# Recognition of a Faecalicoccus acylphosphatase by a helical minibinder

The target was an acylphosphatase from Faecalicoccus. Its binding site comprised an N-terminal helix, a glycine-rich loop and the helix following it, a nearby arginine, and the C-terminal residues.

Target sequence: MNFFKKLQKQFNSPQRKKLPSFSDGSILRYRIRFEGIVQGVGFRYEVYQIATQLKLTGWVRNEMDGSVLCEVQGTKEKIEYLINHLYQVPRFQIDSVSEKEIPLKNESSFHMAN

The 78-residue binder began as: DLPVPEDMTALMFIDLADRFFDAGLMSPEEYRMFLRRFDATGDKAFARYFFRLLAKQSGRRARRRMRRILAAVLRRHQ

The two are predicted to dock like this:
């Protein structure tokens, strides 16, 4: 623990990305499956980072078939921003995105699962 | 000890971190700490130091698993 805290102090943390302004809107929940080169490339961390910054709730996890599955809850504009952002990360190769609207859940944060 | 080669690429370090997280060899906090710094900077000296430290703090069984996973990462990126 001391060594990891020392690492945080010794190396500057990256600044959070500047976000655009978002309109208010209805809260929706989607289950989203990403296929392609999306495992072993830090995809779950990127989803977690942006979703947390947008104050979305839900989770993201790797699936045994090589896909990444997530549930994300928030306004449609924020969820679309998240997906568009992921397409722009050069190390990810998103071949397919499947979305299904699902019932809302009561969650307080976004987390990574394994 | 974890014998990280000198010629690891940034993508190989990210793959290693993802696999260690999946295997329970990194806590969620350790995984976030590594990726927050490395994803932004690509600092390979930091990455080598991070994984050396992680392995040093791990038990013998965990280090064996780490070596097997490292070998798998090396094979994937040949």
């Amino acid at each position: 623990m001391n060594f990891f805290k020392k690492l945080q102090k010794q190396f500057n943390s990256p600044q959070r990305k500047k976000l655009p302004s978002f309109s208010d809107g209805s809260i929706l929940r989607y289950r989203i499956r990403f296929e392609g080169i999306v495992q072993g490339v830090g995809f779950r961390y990127e989803v977690y980072q942006i979703a947390t910054q947008l104050k979305l709730t839900g989770w993201v996890r790797n699936e045994m078939d090589g896909s990444v599955l997530c549930e994300v809850q928030g306004t449609k504009e924020k969820i679309e921003y998240l997906i568009n952002h992921l397409y722009q990360v050069p190390r990810f190769q998103i071949d397919s995105v499947s979305e299904k609207e699902i019932p809302l859940k009561n969650e307080s944060s976004f987390h990574m699962a394994n | 000890d974890l014998p990280v080669p000198e010629d690891m690429t940034a993508l190989m370090f990210i793959d290693l971190a993802d696999r260690f997280f999946d295997a329970g060899l990194m806590s969620p906090e350790e995984y976030r700490m590594f990726l927050r710094r490395f994803d932004a900077t690509g600092d390979k000296a930091f990455a080598r130091y991070f994984f050396r430290l992680l392995a040093k703090q791990s038990g013998r069984r965990a280090r064996r698993r780490m070596r097997r996973i490292l070998a798998a990462v090396l094979r994937r990126h040949q």

All structures were modeled, and every binding effect was a prediction drawn from them rather than a measurement. Each candidate was made from, and compared with, the best design so far, called the working design. All swaps were in the binder.

## The glycine-rich loop and its surroundings

The first candidate carried D18L. In binder helix 1, D18 had hydrogen-bonded to the backbone of target G40, V41 and G42. The model suggested that the swap severely hindered recognition. No reliable pose emerged, probably because a carboxylate can accept hydrogen bonds from a row of backbone amides, whereas leucine cannot.

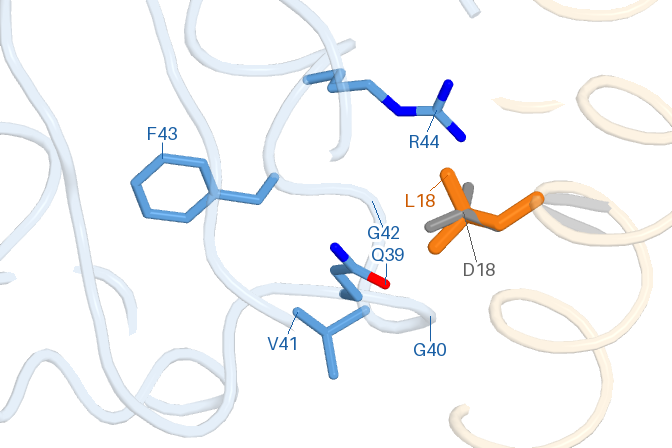
D18L is overlaid on the earlier pose near target G40, V41 and G42, with the old side chain gray, the new one orange and target residues blue. Each close-up shows one of several predicted models, with close polar atoms joined by dashes; the description keeps to bonds found in a majority of the models.

A40L+L53M changed a helix 2 alanine lying against target P14 and a helix 3 leucine touching target F3 and F4. Under these swaps, predicted affinity held about steady, and neither was kept. M53 retained both aromatic partners, while L40 found no lasting contact.

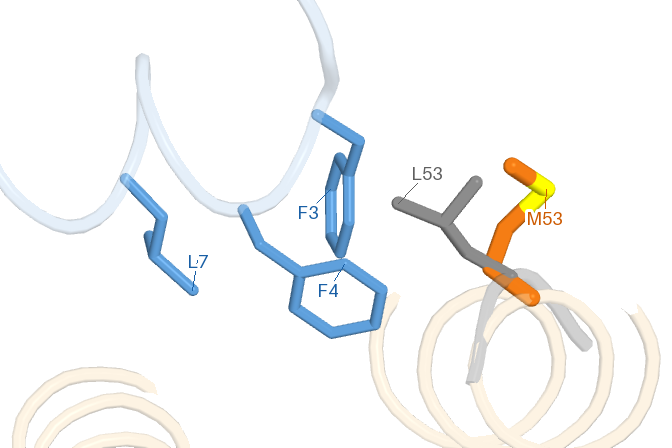
L53M is shown with target F3, F4 and L7.

In D15Y+F21Q, the original aspartate had touched target G40, and the phenylalanine had rested against target R44, M112 and N114. The computed verdict was severe impairment, with no dependable pose. Either crowding at the loop or loss of the aromatic ring could have been responsible.

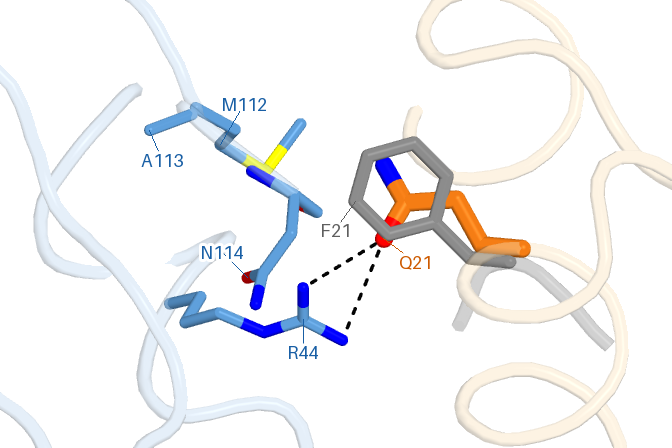
F21Q is shown with target R44, M112 and N114.

I14K replaced a helix 1 isoleucine nestled against target V41 and R91. Predicted binding went down sharply. The binder could not be placed with confidence, plausibly because lysine brought a positive charge beside an arginine and a nonpolar valine.

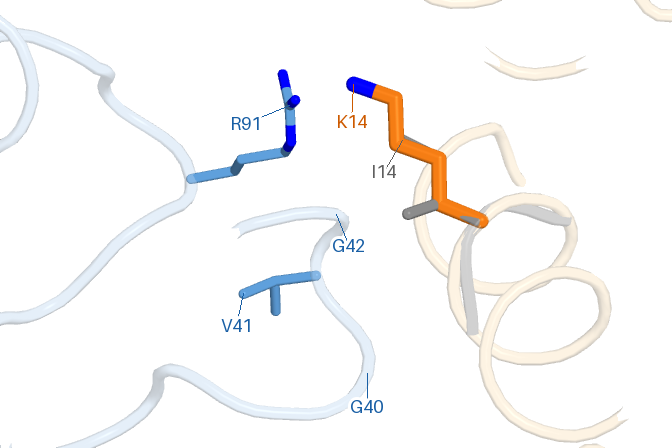
I14K is overlaid on the earlier pose near target V41 and R91.

Y31M removed a helix 2 ring that had lain against target Y45 and M112. Once it was in the sequence, expected affinity was lower. The pose became uncertain, suggesting that flexible methionine substituted poorly for a broad, rigid aromatic face.

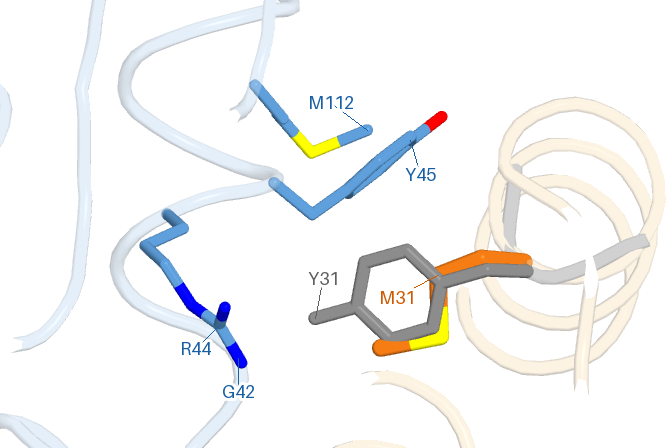
Y31M is overlaid on the earlier pose near target Y45 and M112.

## The target's N-terminal helix and R91

L53M was next made alone, at the leucine touching target F3 and F4. With it applied, binding was presumably reduced, and no trustworthy pose remained. The contacts did not explain why the same swap had been tolerated alongside A40L.

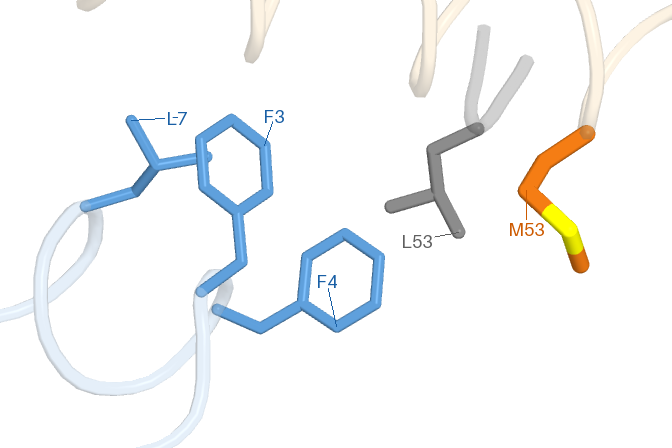
L53M appears beside target F3, F4 and L7.

I14Y+F46A enlarged the residue beside target V41 and R91 and trimmed a helix 3 ring touching target L7 and F11. The model suggested greatly enhanced recognition, and this became the working design. Y14 kept both partners and added a hydrogen bond to target R91, while A46 touched only target F11. The new bond offered a plausible reason, but neither swap was tested alone.

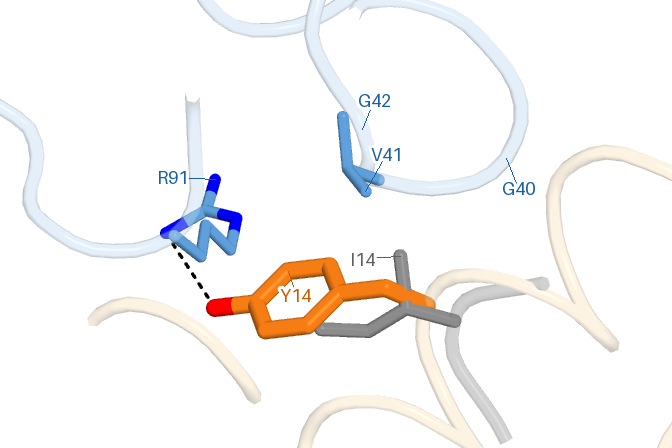
I14Y is shown with target V41 and R91.

D39T replaced a helix 2 aspartate that had formed a salt bridge with target R91 but also sat near the negative charge of target E46. Under this swap, predicted affinity went up, and it was carried forward. T39 only grazed target Y45 and R91. Relief of charge repulsion apparently outweighed the lost salt bridge.

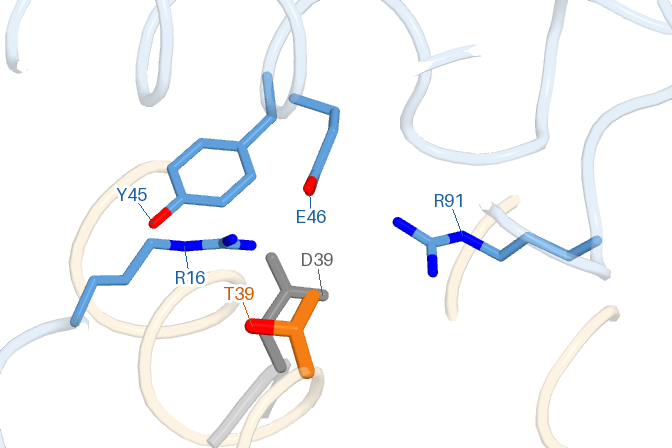
D39T is shown with target Y45, E46 and R91.

## Along binder helix 2

L35S altered a leucine resting on target Y45. When it was introduced, the computed verdict was severe impairment. S35 still reached the ring, although binder D15 lost contact with target G40. A small polar side chain probably covered the aromatic surface less effectively than leucine had.

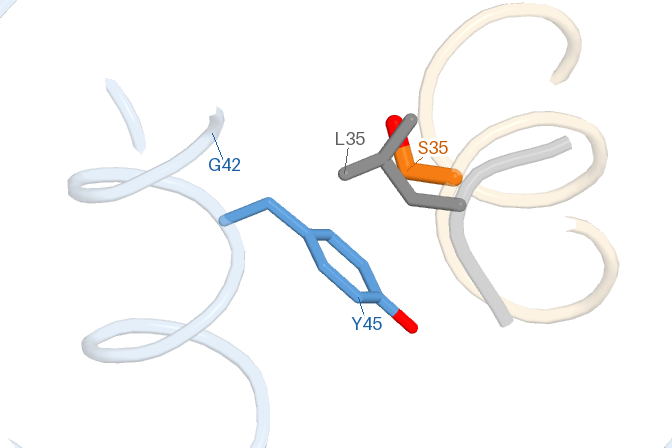
L35S is shown with target G42 and Y45.

In R37A+Y49Q, the arginine had touched target F11 and hydrogen-bonded to the backbone of target N12, while the helix 3 tyrosine had met target Q10. Predicted binding stayed roughly put, and the pair was not retained. A37 brushed target L7, Q49 met target F3, and binder F50 gained contacts with target F3 and F4, perhaps offsetting the losses.

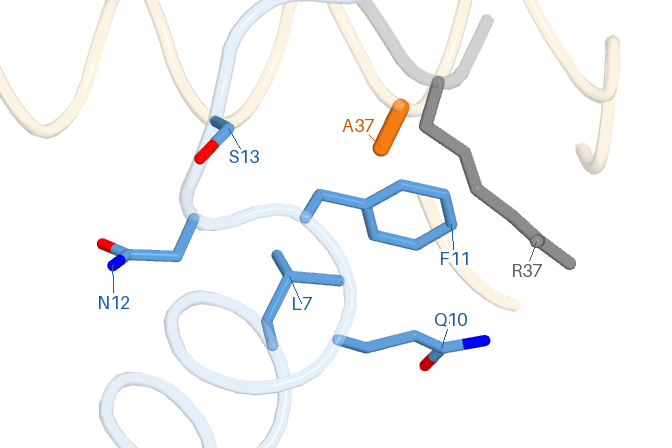
R37A is shown with target L7, F11 and N12.

R36I replaced an arginine that had only skimmed target S13 and Y45. Once it was in place, expected affinity was far lower. I36 settled against target Y45, while binder R32 lost touch with target M112. These modest changes did not explain so large a decline.

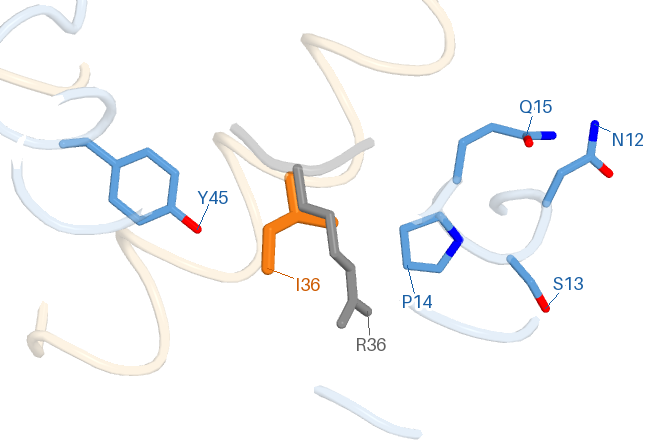
R36I is shown with target S13, P14 and Y45.

D18A+R37E removed the helix 1 carboxylate bonded to the target's glycine-rich loop and reversed the charge beside target F11 and N12. With both applied, binding was presumably much reduced, and no reliable pose was found. The result echoed D18L and was consistent with a need for the loop hydrogen bonds, although R37E may have contributed.

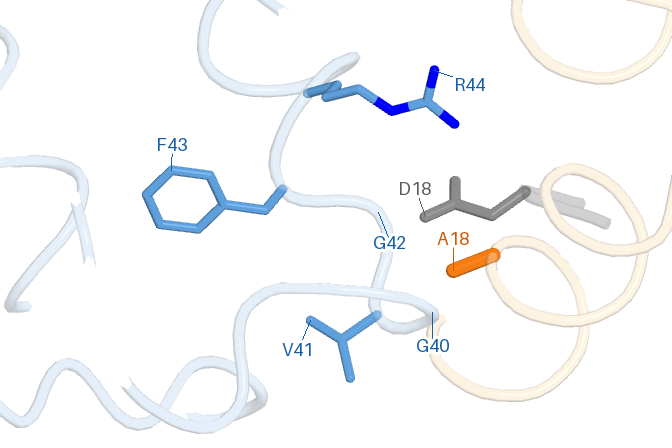
D18A is shown with target G40, V41 and G42.

R32V shortened a side chain that had stretched across target Y45, Y48 and M112. The model suggested enhanced recognition, and the swap joined the working design. V32 kept only the two tyrosine contacts. A compact nonpolar group may have suited those rings without the cost of immobilizing a long, charged chain.

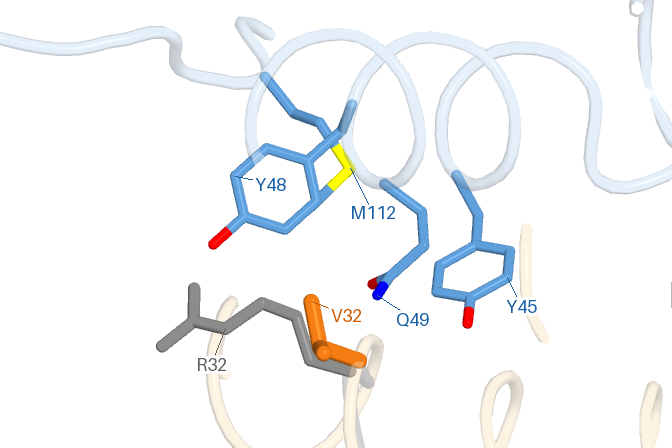
R32V is shown with target Y45, Y48 and M112.

R37I changed an arginine that now touched only target F11. Under this swap, modeled affinity held about steady, and arginine stayed. I37 met target Q8 and F11, but binder M33 lost contact with target L7 and F11, suggesting that packing had merely been redistributed.

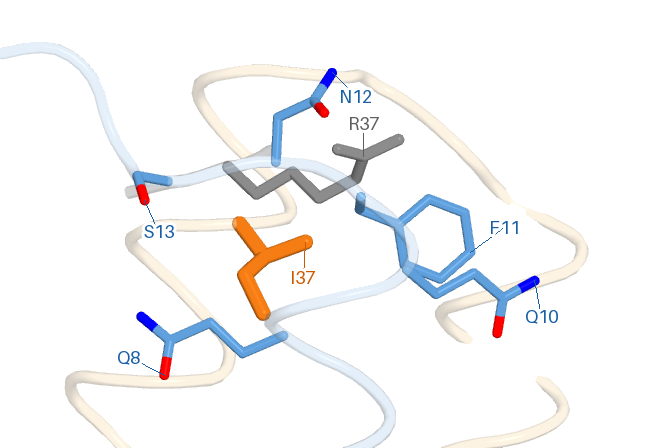
R37I is shown with target Q8 and F11.

A40V enlarged an alanine that by then had no persistent target partner. The computed verdict was essentially no change, and the swap was set aside. Valine found no partner either, so the position probably lay outside the main interface.

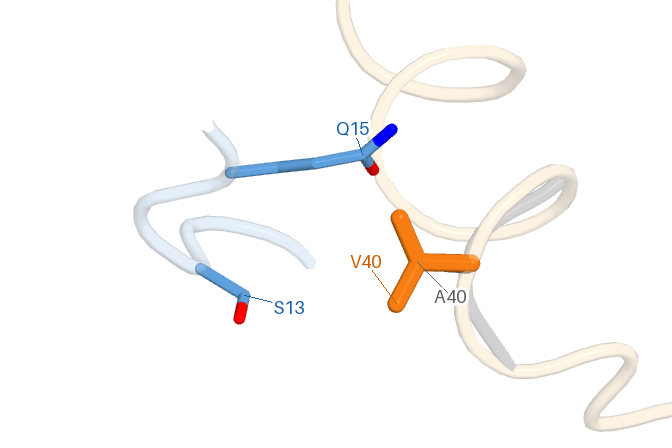
A40V is shown with target S13 and Q15.

## Binder helices 3 and 1

A46V added bulk to the alanine touching target F11. Predicted binding stayed about where it was, and alanine was retained. Valine met the same ring, which apparently accommodated either small nonpolar residue.

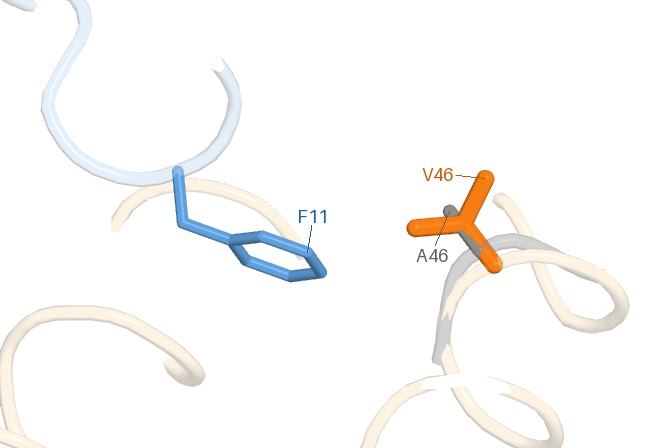
A46V is shown with target F11.

In Y14E+L53V, the tyrosine had engaged target V41 and R91, and the leucine had lain against target F3, K6 and L7. Once both swaps were present, expected affinity was far lower. The pose was uncertain, even though glutamate could in principle pair with arginine. Lost hydrophobic packing at either position may have been the cause.

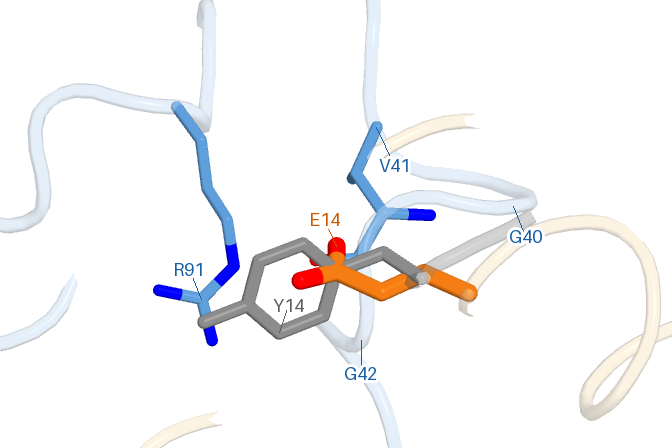
Y14E is shown with target V41 and R91.

## The interface as a whole

The best design carried I14Y+R32V+D39T+F46A and was predicted to bind far better than the start, with a confidently modeled interface.

Its sequence was: DLPVPEDMTALMFYDLADRFFDAGLMSPEEYVMFLRRFTATGDKAAARYFFRLLAKQSGRRARRRMRRILAAVLRRHQ

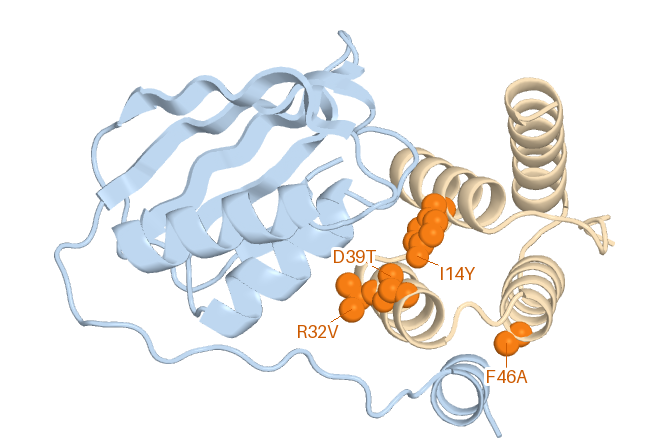
The final complex is shown with the target pale blue, the binder pale orange and side chains differing from the start as orange spheres.

In binder helix 1, the predictions favored aspartate at 18 to meet the backbone of target G40, V41 and G42. Tyrosine at 14, introduced together with alanine at 46, supplied packing and a hydrogen bond at target R91. Binder F21 and D22 engaged target R44, although their individual contributions were not isolated.

In helix 2, the predictions favored an uncharged, largely nonpolar surface around target Y45: tyrosine at 31, valine at 32, leucine at 35 and threonine at 39. They also preferred arginine to isoleucine at 36. Positions 37, 40, 46 and 49 tolerated some variation, while leucine remained the safest choice at 53, against the target's N-terminal helix.

The predictions argued against removing the carboxylate at binder position 18, putting lysine at 14, leaving a negative charge near target E46, or thinning the hydrophobic cover over target Y45.